Mutations in a 94-residue minibinder against a Chitinophagaceae short-chain dehydrogenase

The target was a short-chain dehydrogenase from Chitinophagaceae, possibly a single domain of it.

Target sequence: MTITQIDAFVRKVESENLAVKISLKSREPFIGIFVVSKDYEDLKSKNFWRIIGQKNIQNYQTSKDVNLSRIYSGTEITSLKLV

Starting binder sequence: NDDDDEKEYIKNFRKKLKYAEKKYDKLKKRAKKIDDEEKREDYEDALEGIRHFAELFKKSSSGSDESLVRIVRAFRKDFINAFKELMKLLKKNQ

Folding the sequences together gives this model.
């Protein structure tokens, strides 16, 4: 997906920490939440996005530890859907 | 000193990217043989992210240089740790 497409989606869901179904080119879809941290604009500028995988969602919501996220390339993302 | 530290971060990260890129096909084949689905997918995602960032890094211009250090620092934990685990896959055989 493009930077513009993903950014528009992330801005819609970020304030509510909504769970998202993330589809990728090379693997099965997974459930996660997008993280908007101080490095968001830098990562976005190169089409990179921080996502908390389902196993870490509860821990992230408690700790707000950005290190629970992984960085994904927007070129690998094929679709984003609210769960 | 901050400039020298930042140049060293970029130099070290670039070296790891070049090596991962050179070994990408071998690492991908070995990652696919991992039985644990979650671990296999984590390694495959890390390899793909490293490959894409390596391509962007080669195409970097003076206009993107100031943001490059911040992006490298954002990737530091994610890719450095994944890189260490992927290097273990290479050392097991040949």
């Amino acid at each position: 997906m493009t930077i513009t497409q993903i950014d528009a989606f992330v801005r819609k869901v970020e304030s509510e920490n909504l769970a998202v179904k993330i589809s990728l080119k090379s693997r099965e879809p997974f459930i996660g939440i997008f993280v908007v941290s101080k490095d968001y604009e830098d990562l976005k500028s190169k089409n990179f996005w921080r996502i908390i995988g389902q196993k870490n969602i509860q821990n992230y919501q408690t700790s707000k530890d950005v290190n629970l996220s992984r960085i994904y390339s927007g070129t690998e993302i094929t679709s984003l859907k609210l769960v | 000193n901050d400039d020298d530290d930042e140049k060293e971060y970029i130099k070290n990260f670039r070296k790891k990217l070049k090596y991962a890129e050179k070994k990408y096909d071998k690492l991908k084949k070995r990652a696919k043989k991992i039985d644990d689905e979650e671990k296999r997918e984590d390694y495959e995602d890390a390899l793909e992210g490293i490959r894409h960032f390596a391509e962007l890094f080669k195409k970097s211009s003076s206009g993107s240089d100031e943001s490059l250090v911040r992006i490298v620092r954002a990737f530091r934990k994610d890719f450095i740790n994944a890189f260490k685990e992927l290097m273990k896959l290479l050392k097991k055989n040949q």

All structures described here, and all gains, losses and neutral effects, were computed rather than measured.

Round 1. For the variant Leu56 to Phe, in the binder's second helix, predicted target affinity was higher than for the starting design. The starting binder could not be placed reliably on the target, whereas the variant adopted a pose with Phe56 against target Lys46 and Phe48. A broad aromatic ring probably covered the target's phenyl ring and the aliphatic stem of its lysine better than leucine could. The variant became the best design so far.

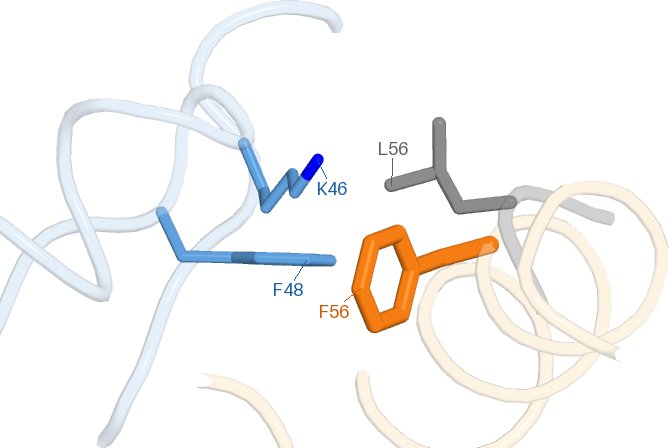
Binder Leu56 to Phe, with the old side chain in gray, the new one in orange, and target Lys46 and Phe48 in blue. Here and below, any dashes link polar atoms that lie close in one sampled model; the description keeps to bonds found in a majority of the models.

Round 2. With Ala74 to Gly in the third helix, the binder was predicted to underperform the best design so far. Ala74 had only grazed target Asp39, Arg50 and Ile71, yet the variant had no dependable pose. Glycine removes a methyl group and tends to destabilize helices, and either effect may have contributed. Alanine was retained.

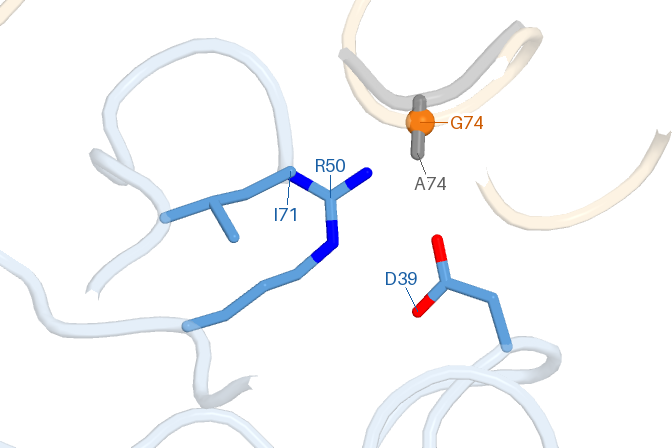
Binder Ala74 to Gly, superposed on the earlier pose, with target Asp39, Arg50 and Ile71.

Round 3. With Phe75 to Leu, also in the third helix, the binder's modelled hold on the target was essentially unchanged. Leucine lay against target Phe48 and Ile71 as phenylalanine had, suggesting that an aliphatic side chain could serve here as well as an aromatic one. Elsewhere, binder Asp42 lost its salt bridge and backbone hydrogen bond to target Arg70, and binder Phe53 left target Phe48, at no evident net cost. The mutation was not kept.

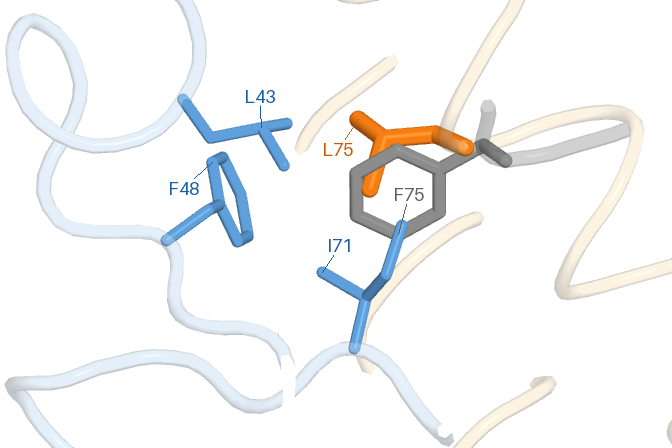
Binder Phe75 to Leu, with target Leu43, Phe48 and Ile71.

Round 4. Introduced into the second helix of the best design so far, Glu48 to Arg produced no net change in predicted binding. Glu48 had been close to the similarly charged target Glu76. Arginine instead packed against target Arg27, apparently exchanging one repulsion for another. Binder Ile71 also gained contact with target Lys46, while binder Asp42 lost its backbone hydrogen bond to target Arg70. Glutamate stayed.

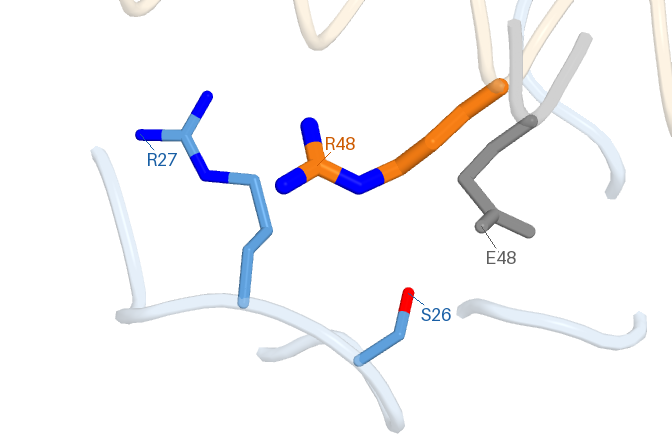
Binder Glu48 to Arg, with target Ser26 and Arg27.

Round 5. The Phe53 to Met variant showed reduced binding in the prediction. Phe53, on the second helix, had rested against target Phe48, and with methionine no reliable pose emerged. The flexible side chain may have been a poor substitute for a rigid ring, either against the target or within the binder's own fold. Phe53 was retained.

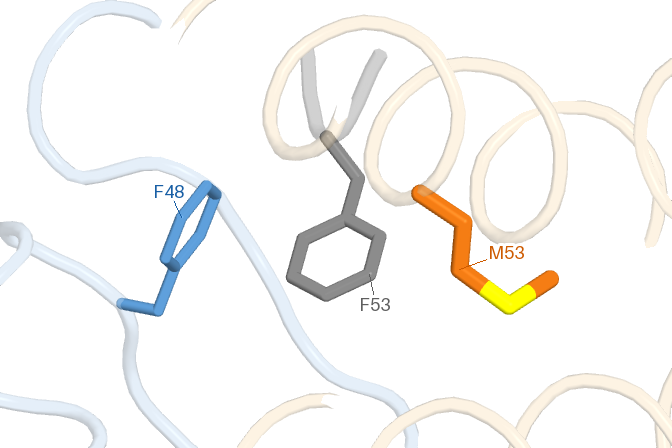
Binder Phe53 to Met, with target Phe48.

Round 6. For the variant Ile71 to Asn, in the binder's third helix, computed affinity was lower than for the best design so far. The isoleucine had packed against Asp42 and Leu43 on a target helix, and its replacement left the binding mode uncertain. A small polar amide was probably ill suited to covering the target leucine. The mutation was discarded.

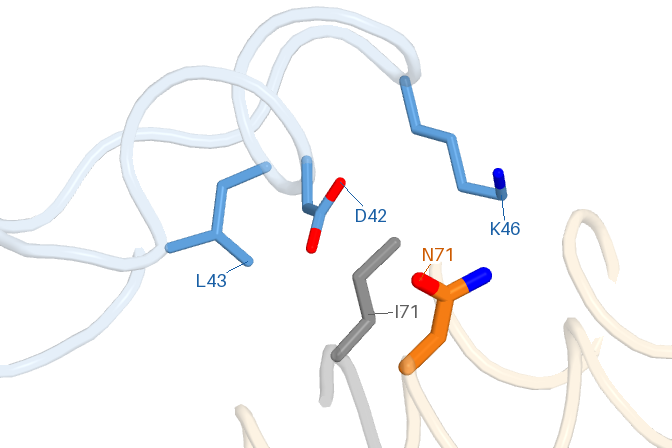
Binder Ile71 to Asn, with target Asp42, Leu43 and Lys46.

Round 7. With Ile71 to Asp in place, the binder was expected to underperform the best design so far. Again, no convincing pose was found. Aspartate could have been repelled by target Asp42, but neutral asparagine had also fared worse, so loss of the hydrophobic side chain was the simpler explanation for both results. The binder kept Ile71.

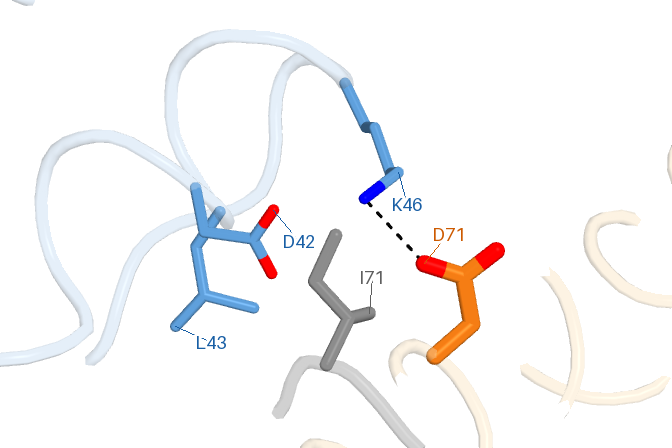
Binder Ile71 to Asp, with target Asp42, Leu43 and Lys46.

Round 8. With Glu44 to Arg in the second helix, and Ser67 to Glu and Lys88 to Glu in the third, the predicted hold on the target tightened greatly. Glu44 had lacked a consistent partner, whereas Arg44 lay against target Arg27 despite their shared charge. Position 67 gave up a hydrogen bond to target Asp42, and position 88 made no lasting contact in either form.

The binder also shifted. Its His52 now packed against target Tyr72 and hydrogen-bonded to the backbone of target Ser73, and its Glu55 reached target Phe48. Binder Glu48 was no longer close to target Glu76, and binder Asp42 released target Arg70. The new placement may have mattered more than any contact of the mutated residues, and no single mutation could be credited. All three were carried forward.

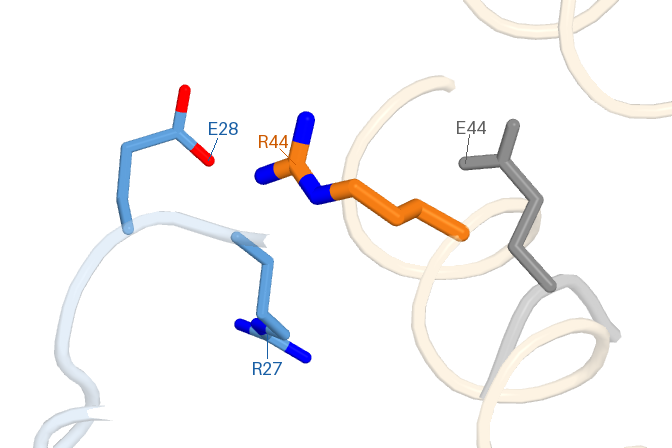
Binder Glu44 to Arg, with target Arg27 and Glu28.

Round 9. Introduced together into the second helix, Arg44 to Ala, Glu55 to His and Phe56 to Ile produced a large loss in computed binding. Ala44 and His55 did not maintain their predecessors' contacts with target Arg27 and Phe48, respectively. Ile56 still met target Lys46 and Phe48 but, unlike Phe56, missed Leu43. The pose moved, and binder His52 lost its contacts with target Tyr72, Ser73 and Glu76. New contacts, including a restored salt bridge from binder Asp42 to target Arg70, evidently did not compensate. The individual effects could not be separated, and none of the mutations was kept.

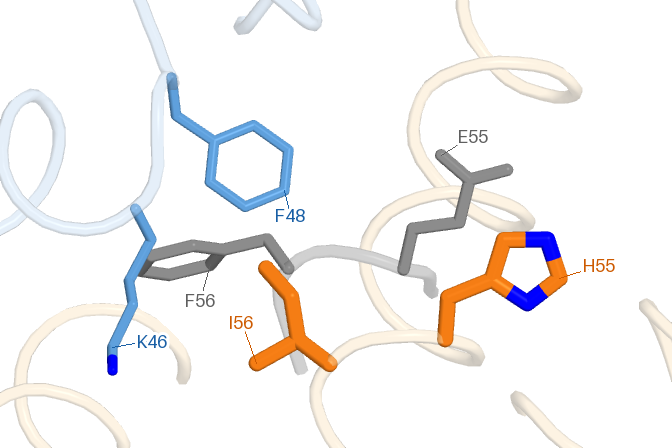
Binder Phe56 to Ile and Glu55 to His, with the old binder superposed on the new pose beside target Lys46 and Phe48.

Round 10. The variant combining Arg51 to Met, His52 to Leu and Asp78 to Lys showed greatly reduced predicted binding. It could not be positioned with confidence. Binder Arg51 had only brushed target Ser26 and Glu76, but His52 had packed against target Ile71, Tyr72, Ser73 and Glu76 and hydrogen-bonded to the Ser73 backbone. Asp78, on the third helix, had formed a salt bridge with target Arg50 and touched target Ile71. Leucine cannot make histidine's side-chain hydrogen bond, and lysine would bring a positive charge toward Arg50, so either could have contributed. The set was discarded.

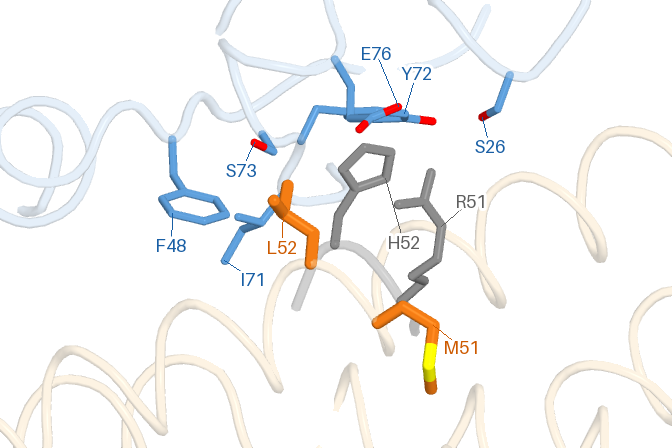
Binder His52 to Leu and Arg51 to Met, superposed on the earlier pose, with target Ser26, Phe48, Ile71, Tyr72, Ser73 and Glu76.

Round 11. For the variant Asp42 to Glu, His52 to Asn and Phe56 to Arg, all in the second helix, modelled affinity was far lower than for the best design so far. No stable placement was obtained. Binder Asp42 had made only marginal contact with target Lys55, while the other two residues had been central to the interface. Asparagine can form hydrogen bonds but lacks histidine's ring for packing, and arginine would place a charge against target Leu43 and Phe48, near Lys46. These were plausible causes, though neither was isolated. The mutations were dropped.

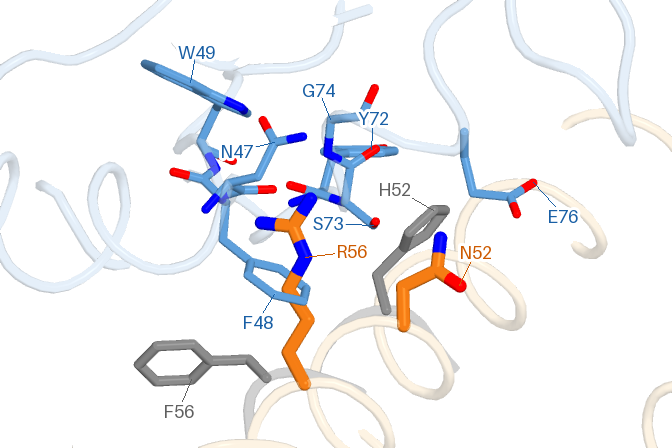
Binder Phe56 to Arg and His52 to Asn, superposed on the earlier pose, with target Asn47, Phe48, Trp49, Tyr72, Ser73, Gly74 and Glu76.

Round 12. With Gly49 to Asp in the second helix, the binder was predicted to fall far short of the best design so far. Glycine had scarcely touched target Arg70, and aspartate formed a salt bridge with it. Other contacts appeared too, including a salt bridge from binder Glu41 to target Arg27. However, binder His52 lost its hydrogen bond to the target Ser73 backbone, Phe56 left target Leu43, and Lys59 left target Phe48. The added side chain may have disturbed the close seating of the helix, costing more than the ion pairs supplied. Gly49 was retained.

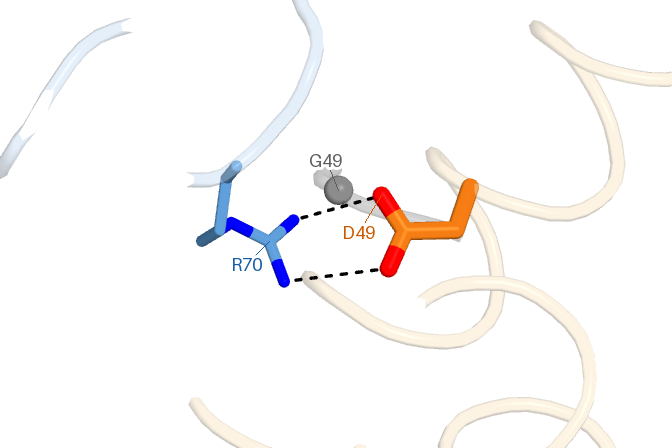
Binder Gly49 to Asp, with target Arg70.

Round 13. With Asp42 to Asn, the binder's computed hold on the target loosened sharply. The aspartate had made slight contact with target Lys55, and asparagine hydrogen-bonded to that residue with no other contact changing. The contacts did not explain so large a loss, although removing a negative charge near the lysine may have played a part. The binder kept Asp42.

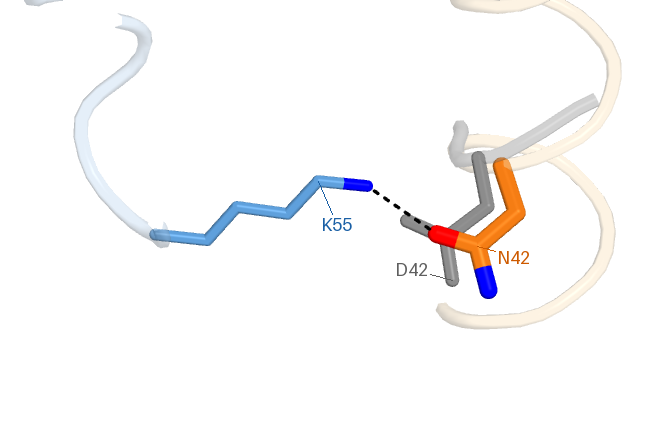
Binder Asp42 to Asn, with target Lys55.

Round 14. Introduced into the best design so far, Glu55 to Ile produced a gain in predicted binding. Glutamate had packed only against target Phe48, while isoleucine also reached Ser73 and Glu76. A branched hydrophobic side chain probably suited the aromatic surface better, and it removed a negative charge from the neighborhood of Glu76. Further along the helix, binder Glu41 formed a salt bridge with target Arg27, and Glu48 packed against target Leu24 and hydrogen-bonded to Ser26. The like-charge pairing of binder Arg44 with target Arg27 was relieved, while His52 lost its packing against target Ser73 and Phe56 its contact with target Lys46. The mutation was carried forward.

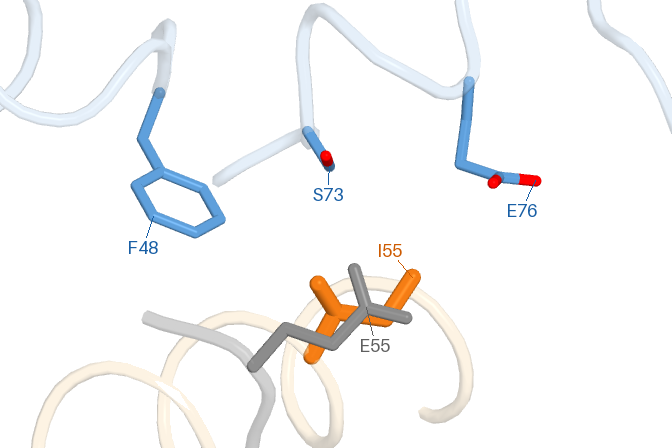
Binder Glu55 to Ile, with target Phe48, Ser73 and Glu76.

Round 15. The variant carrying Glu38 to Asp and Gly49 to Asp in the second helix, with Gly63 to Trp in a loop, showed much weaker modelled binding. Position 38 had no persistent contact before or after, Asp49 again paired with target Arg70, and Trp63 came to rest on target Lys46. The pose shifted, bringing binder Asp45 against target Arg70 and restoring the like-charge approach of binder Arg44 to target Arg27. Binder Glu48 and Arg51 both lost hydrogen bonds to target Ser26, and Glu48 left target Leu24. The result was consistent with round 12, although the other two mutations may also have contributed. None was kept.

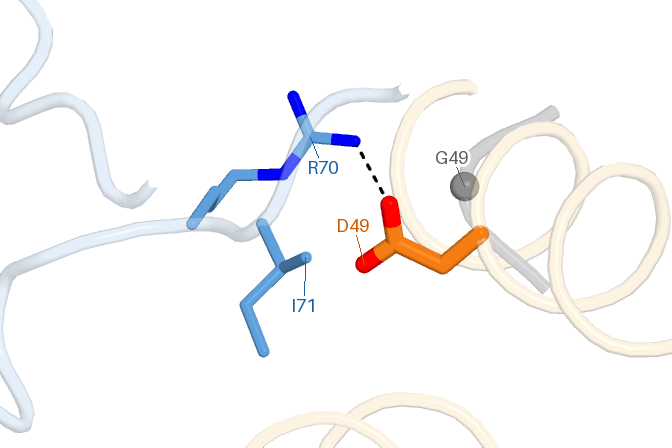
Binder Gly49 to Asp, with the old binder superposed on the new pose beside target Arg70 and Ile71.

Round 16. For the variant Glu48 to Gln, predicted affinity was lower than for the best design so far. Glu48 had packed against target Leu24 and Arg27 and hydrogen-bonded to Ser26. Glutamine only skimmed target Leu24 and Phe30, and binder Arg51 also lost its hydrogen bond to Ser26. The carboxylate seemed to help organize the contacts around this target loop. Arginine had been tolerated here in round 4, but that was in an earlier pose, before glutamate made these contacts. Glu48 was retained.

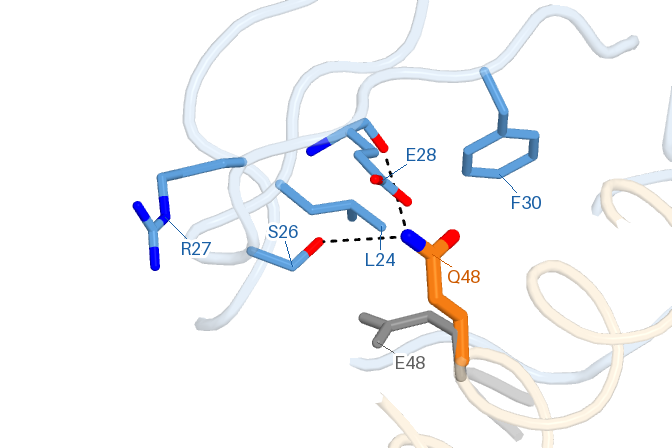
Binder Glu48 to Gln, with target Leu24, Ser26, Arg27, Glu28 and Phe30.

Round 17. With Glu41 to Asn, Asp45 to His and Phe53 to Lys in place, the binder was expected to underperform the best design so far by a wide margin. Its position on the target became uncertain. Glu41 and Asp45 had each formed a salt bridge with target Arg27, and both negative charges were removed. Phe53 by now only grazed target Ile71, but lysine there might also have disrupted the binder's own packing. The contributions were not resolved, and the mutations were discarded.

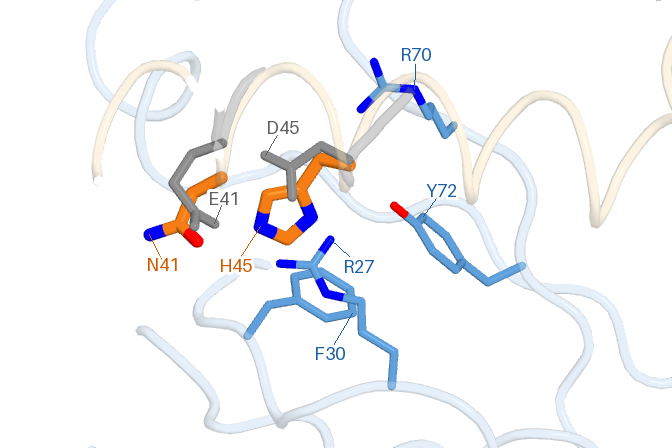
Binder Asp45 to His and Glu41 to Asn, superposed on the earlier pose, with target Arg27, Phe30, Arg70 and Tyr72.

The best design overall was that of round 14, which carried Glu44 to Arg, Glu55 to Ile, Leu56 to Phe, Ser67 to Glu and Lys88 to Glu. It was predicted to bind far better than the starting design, with a confidently modelled interface.

Final binder sequence: NDDDDEKEYIKNFRKKLKYAEKKYDKLKKRAKKIDDEEKREDYRDALEGIRHFAIFFKKSSSGSDEELVRIVRAFRKDFINAFKELMELLKKNQ

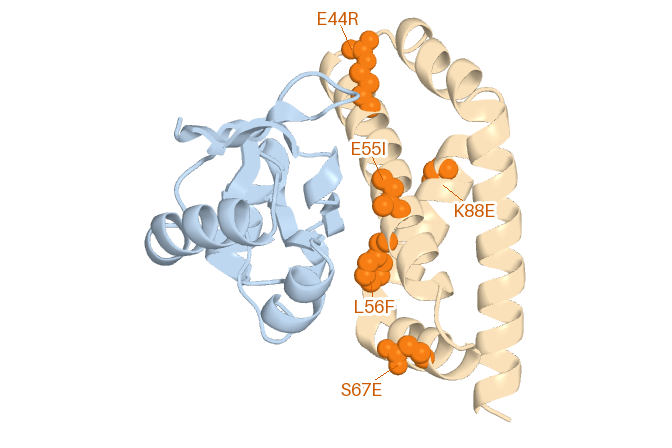
The final complex, with the target in pale blue, the binder in pale orange, and side chains that differ from the start as orange spheres.

Overall, the predictions favored a hydrophobic center over target Leu43, Phe48 and Ile71. It was supplied by an aromatic residue at binder position 56, a branched aliphatic one at 55, and a bulky nonpolar one at 75, where leucine matched phenylalanine in the earlier pose. Beside these, binder Lys59 lay against target Phe48, and His52 combined packing against target Tyr72 and Glu76 with a hydrogen bond to the Ser73 backbone.

Around this center, the models favored complementary charges. Binder Glu41 and Asp45 paired with target Arg27, Asp42 with target Lys55, Asp78 with target Arg50, and Glu85 with target Arg70. Binder Arg51 paired with target Glu76 and joined Glu48 in hydrogen-bonding to target Ser26. Of these residues, only Asp42 and Glu48 were mutated singly, and both were preferred to their neutral amides.

The predictions argued against aspartate in place of binder Gly49, glycine at 74, methionine at 53 and small polar residues at 71, the last three tested only in the earlier pose. They also disfavored every combination that replaced His52 or Phe56. An added salt bridge or hydrogen bond was no guarantee of better predicted binding, particularly when existing contacts along the second helix were lost.